Editing a minibinder against a Methylobacterium protein

The target is a Methylobacterium protein of unassigned function.

Target sequence: MRLMILAVVALSASQAAADPCDIAAARIAAQVGGSVRTRIGPAIKMQHPEAANFSLDCKGAIISRVSGSKDDPGSVAGFAQLIARTSSLALGTTEDQAAGVMLSCVRAASRAAGTLKEAKASGLKVECFVKGDYVALEVTRP

Starting binder: MSEEEIIIKIFEEFLKKLESFGDSLYGIDAQIFTYEFRVFLKRLKKEVKDEKAIELIEEILEFV

All structures and binding effects here are model predictions, and experiments might show something different.

With the starting binder as the reference, what does D23->W + G27->A + R38->Y do? In the binder's loop, D23 touches target P42 and G27 grazes target R65, S67 and E138. On helix 2, R38 forms a salt bridge with target D71.

Result: The mutant is predicted to be deleterious. The model cannot place it reliably, so the lost charge pair is only a possible cause.

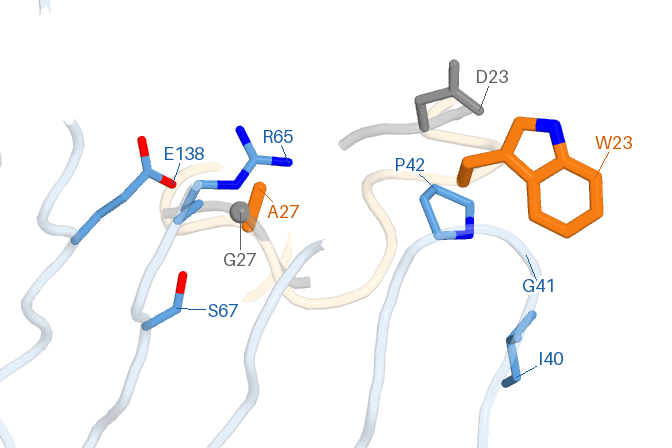
D23->W and G27->A near target P42, R65 and S67, with old side chains gray, new ones orange and target residues blue. The close-ups each come from a single predicted structure, whose polar contacts are dashed; only those that persist from model to model count as bonds in the text.

How does I32->V + Y35->S + E36->L fare on helix 2? I32 rests against target F129, which E36 only brushes, while Y35 contacts target D71, K131 and Y134.

Result: Binding is far less likely, by the model, and no dependable arrangement emerges. Shrinking two neighboring side chains may leave the target's aromatic patch poorly covered.

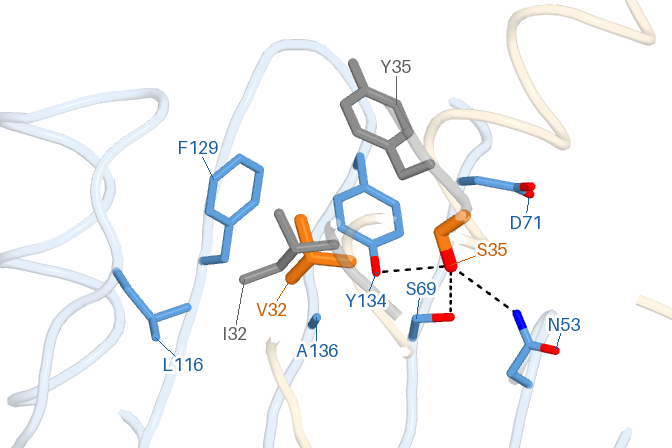
Y35->S and I32->V near target D71, F129 and Y134.

What follows from G27->F + Q31->F + E36->Q + R38->F? G27 and E36 make light contacts, R38 pairs with target D71, and Q31 on helix 2 has a hydrogen bond to target S69 and a backbone one to target Y134.

Result: The set is predicted to be strongly deleterious, with no trustworthy placement. Phenylalanine cannot replace polar side-chain bonds, and its rings may crowd the target's strands.

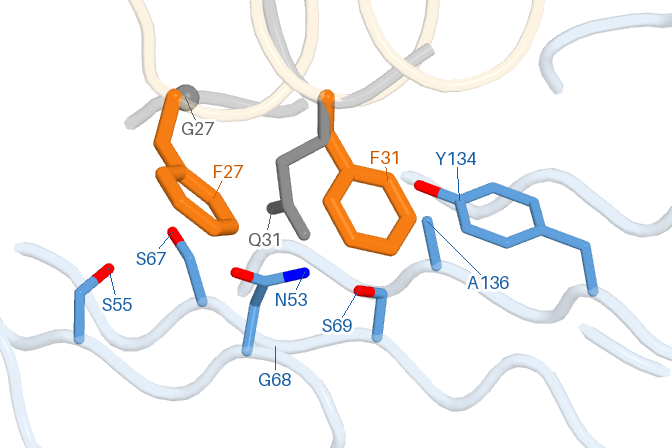
Q31->F and G27->F overlaid on the reference pose, near target S67, S69 and Y134.

What about D23->M + Y26->T + Q31->G + Y35->F? Loop residue Y26 lies across target I40, A43, K45 and S55. D23 meets target P42, and Q31 and Y35 both engage target Y134.

Result: By the model, this mutant is much less likely to bind. Its contacts are uncertain, but glycine removes a hydrogen-bonding side chain and may loosen helix 2.

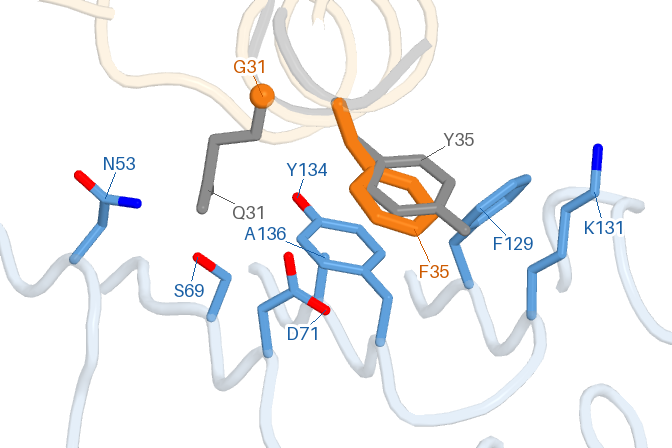
Y35->F and Q31->G overlaid on the reference pose, near target S69, K131 and Y134.

Does G27->H + Q31->L + I32->V + Y35->L help or hurt? G27 skims target S67, Q31 bonds to target S69, and I32 and Y35 cover target F129 and Y134, respectively.

Result: A strongly deleterious effect is predicted, without a clear binding mode. Losing the amide of Q31 is one plausible contributor.

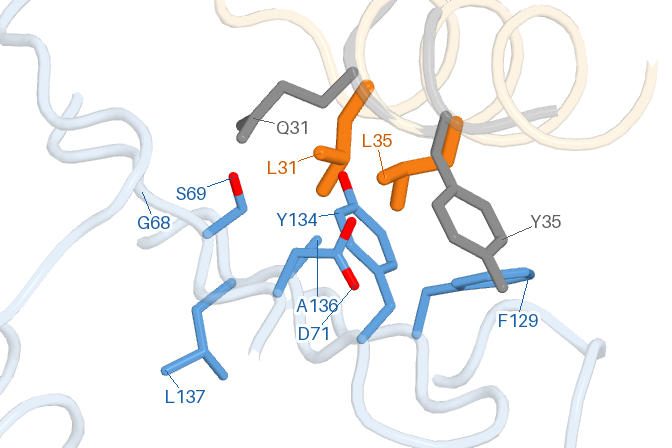
Q31->L and Y35->L overlaid on the reference pose, near target S69, D71 and Y134.

What happens with Y26->I + Y35->L + R38->H? The tyrosines cover the patches around target I40 and Y134, and R38 pairs with target D71.

Result: The model makes binding far less likely and finds no convincing fit. Two rings and a salt bridge may be too much to lose without compensation.

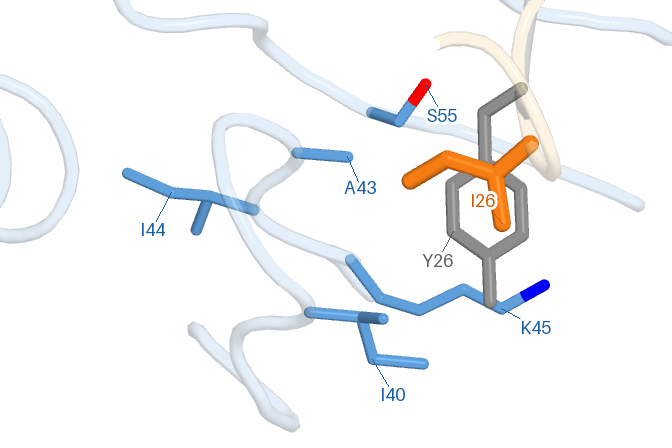
Y26->I overlaid on the reference pose, near target I40, A43 and K45.

How does I28->P + Q31->E + R38->L compare? I28, early in helix 2, nestles among target L116, E127, C128, A136, L137 and E138, with a backbone hydrogen bond to E138. Q31 and R38 engage target S69 and D71, respectively.

Result: The mutant is predicted to be highly deleterious, and its position is unresolved. Proline lacks a backbone NH, which could cost the bond to target E138.

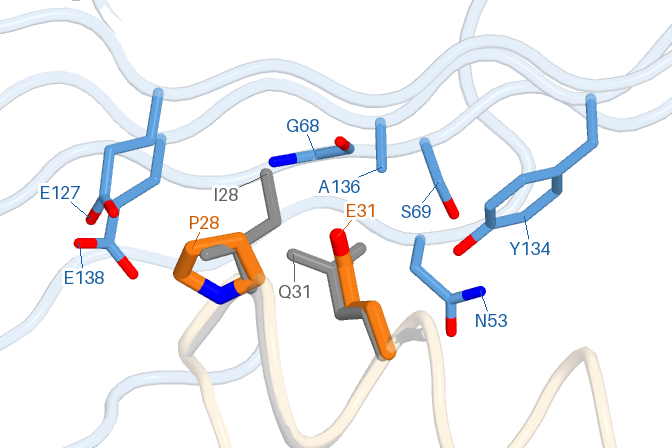
I28->P and Q31->E overlaid on the reference pose, near target S69, A136 and E138.

What does S24->A + Y26->F + G27->S + Y35->H do? Loop residues S24 and G27 graze target R65, while the tyrosines lie by target I40 and Y134.

Result: The change is predicted to be about neutral, and the reference stays. A24 and S27 touch only lightly. F26 keeps target I40, A43 and S55 but loses K45, H35 keeps only target Y134, and binder R38 loses its salt bridge. Those lost contacts seem dispensable here, perhaps because both positions retain rings.

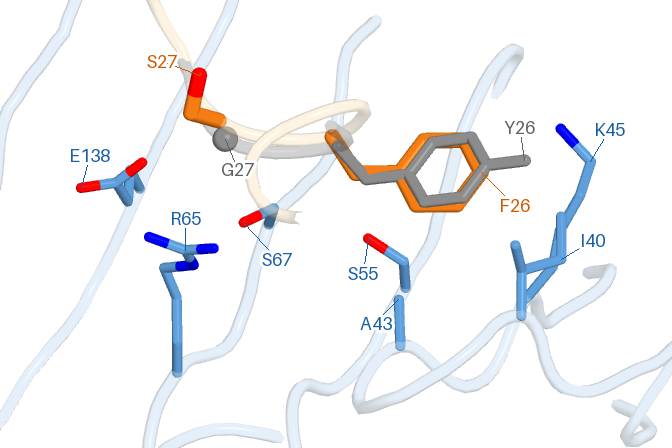
Y26->F and G27->S near target I40, A43, S55 and R65.

What comes of D23->M + I28->D? D23 touches target P42, and I28 fills the site around target L116 and A136.

Result: Binding becomes much less likely, by the model, with no reliable placement. Burying a charge beside target E127 and E138 would probably be costly.

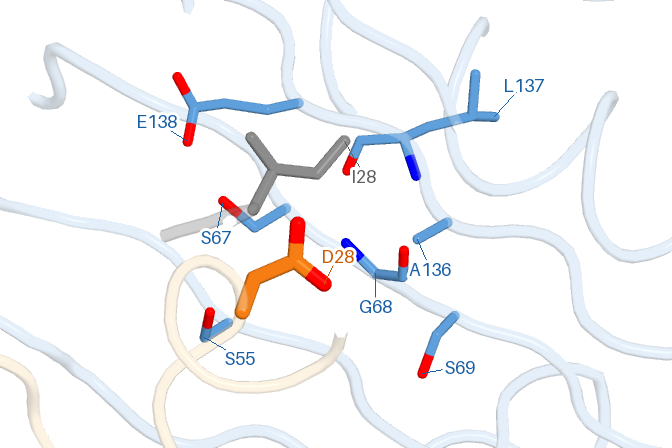
I28->D overlaid on the reference pose, near target A136, L137 and E138.

How does Y26->A + Y35->H fare? Y26 covers target I40, A43, K45 and S55, and Y35 meets target D71, K131 and Y134.

Result: The pair is predicted to be beneficial and becomes the reference. The binder shifts, with A26 making a backbone hydrogen bond to target S67 and H35 resting on target Y134. Binder S24 bonds to target D57. Binder D23 leaves target P42 for a salt bridge with target R65, although it nears the like-charged D57. The links from Q31 to target S69 and R38 to target D71 disappear. Since H35 also occurred in the neutral mutant, the small residue at 26 may be what lets the loop settle against the strand.

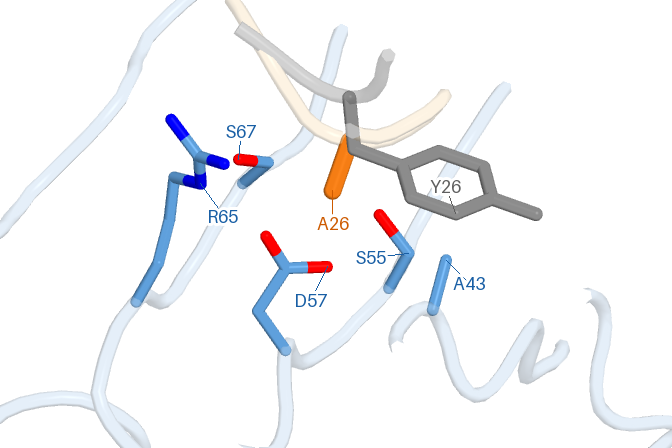
Y26->A near target D57, R65 and S67, with the old binder overlaid on the new pose.

What about G27->S + I32->V + F63->H? G27 brushes target R65 and E138, I32 lies against target F129, and F63 on helix 3 has no lasting target contact.

Result: This mutant is more likely to bind, by the model, and all three edits enter the reference. Contacts are essentially unchanged and do not explain the gain. Evidently V32, present in two earlier losing mutants, can be tolerated.

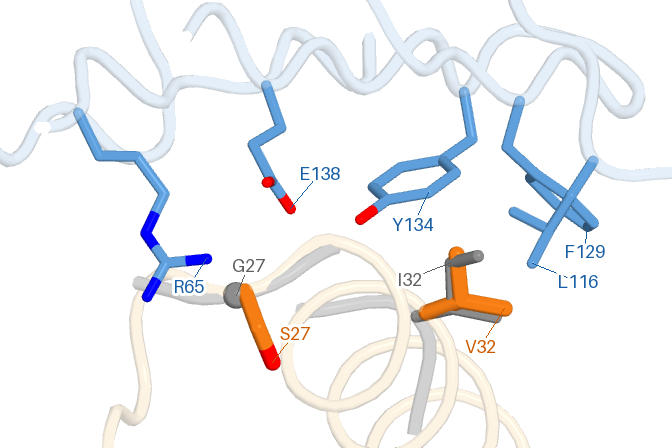
I32->V and G27->S near target R65, F129 and E138.

Does L25->K + A26->K + I28->L + E36->P help or hurt? Loop residue L25 touches target I40, A26 bonds to target S67, I28 sits by target A136, and E36 skims target F129 and K131.

Result: The prediction is strongly deleterious, with no settled binding mode. Proline may disrupt helix 2, and lysines may suit the nonpolar patch at target I40 poorly.

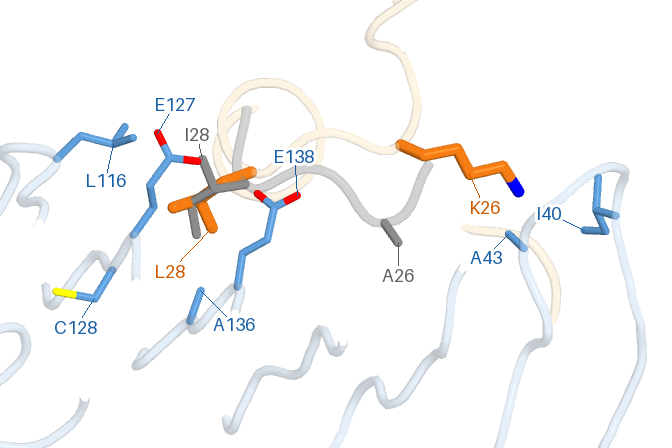
I28->L and A26->K near target I40, L116 and A136.

What happens with L25->A + I28->K + D29->L + Q31->A? L25 meets target I40, I28 contacts target L116, and D29 on helix 2 grazes it. Q31 bonds to target Y134 and the backbone of target L137.

Result: By the model, binding is far less likely. The contacts cannot be read reliably, but a charge in the I28 site and the trimming of L25 and Q31 could all contribute.

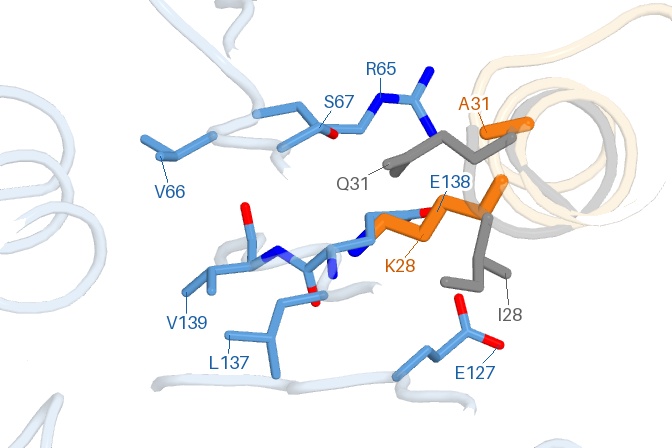
I28->K and Q31->A overlaid on the reference pose, near target E127, L137 and E138.

How does S24->N + A26->Y compare? S24 hydrogen-bonds to target D57, and A26 has its backbone bond to target S67.

Result: The pair is predicted to be strongly deleterious. N24 bonds to target R65 instead. Y26 keeps the backbone bond and adds target A43 and S55, while binder D23 regains target P42. Despite these added contacts, the bulkier loop may sit less comfortably.

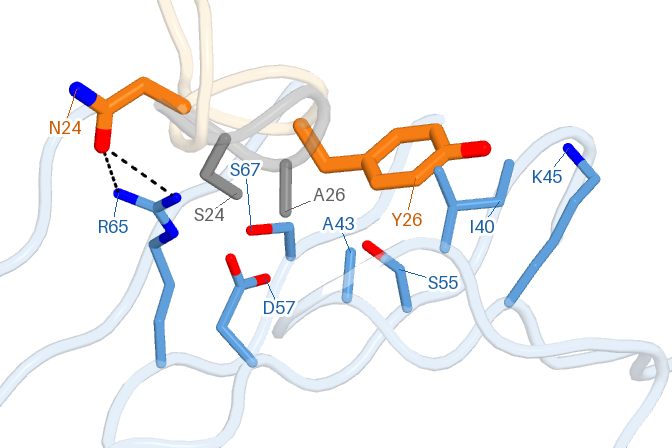
A26->Y and S24->N near target A43, S55, D57 and R65.

What does I7->V + S24->E + S27->G + H35->Y do? I7 on helix 1 has no consistent target contact, S24 bonds to target D57, S27 brushes target R65 and E138, and H35 touches target Y134.

Result: The mutant is less likely to bind, by the model. E24 pairs with target R65, Y35 adds target F129 and K131, and binder D23 and R38 regain target P42 and D71. However, Q31 loses its bond to the backbone of target L137, which may matter more than the added salt bridges.

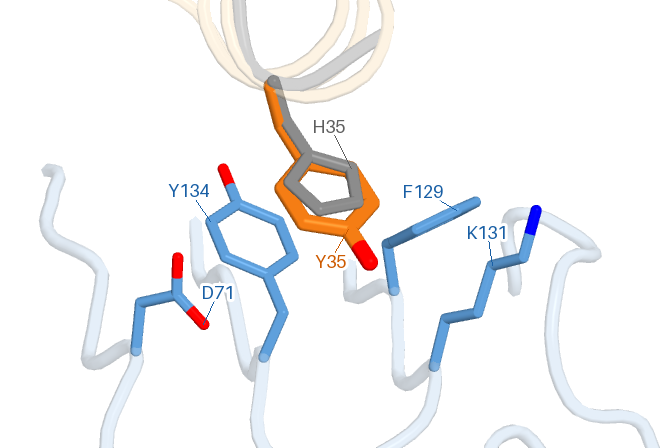
H35->Y near target F129, K131 and Y134, with the old binder overlaid on the new pose.

What follows from S24->G + A26->G + E36->Y + V64->I? S24 bonds to target D57 and A26 to target S67. E36 grazes target F129 and K131, and terminal V64 has no persistent contact.

Result: The set is predicted to be beneficial and becomes the reference. G24 gives up its bond, G26 keeps its own, Y36 rests on target F129, and I64 brushes target K45 and N53. Binder D23 gains a backbone bond to target R65 but approaches the like-charged target E138, and the side chain of I28 trades target E138 for F129. A more pliable loop and better aromatic cover may both help, though neither is tested alone.

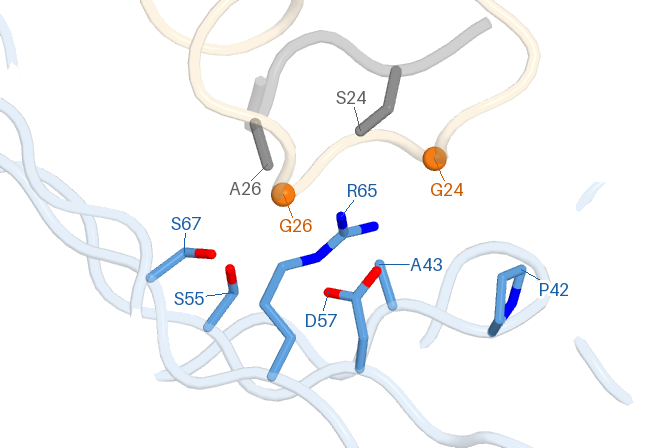
A26->G and S24->G near target D57, R65 and S67.

This last mutant is the best overall and, by the model, far more likely to bind than the start. It carries S24->G + Y26->G + G27->S + I32->V + Y35->H + E36->Y + F63->H + V64->I.

Final binder: MSEEEIIIKIFEEFLKKLESFGDGLGSIDAQVFTHYFRVFLKRLKKEVKDEKAIELIEEILEHI

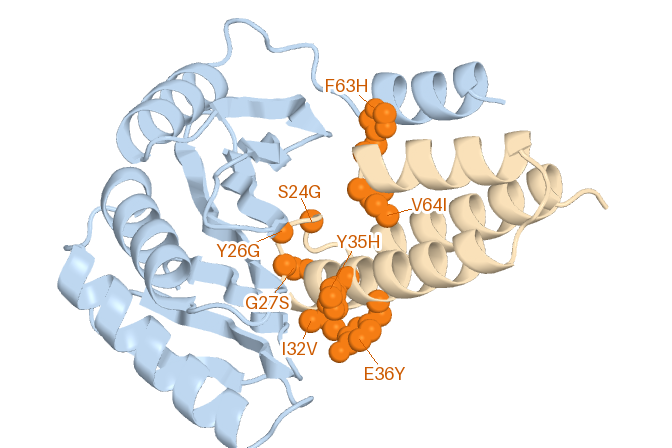
The final complex, with the target pale blue, the binder pale orange and side chains that differ from the start as orange spheres.

Against this target, the predictions favor isoleucine at binder position 28, nestled among target L116, F129 and A136, and glutamine at 31, bonding to target Y134 and L137. Every mutant replacing either fares much worse, though always alongside other edits. In the loop, they favor small residues at 24 and 26, with a backbone bond to target S67, D23 paired with target R65, and nonpolar L25 on target I40 and A43. On helix 2, compact V32 and aromatic Y36 cover target F129, while the ring of H35 meets target Y134.

The predictions argue against charge at 28, proline in helix 2, and bulk at 24 and 26 once the loop bonds to the strand. Extra side-chain contacts and salt bridges appear to be a poor trade when they disturb backbone hydrogen bonds.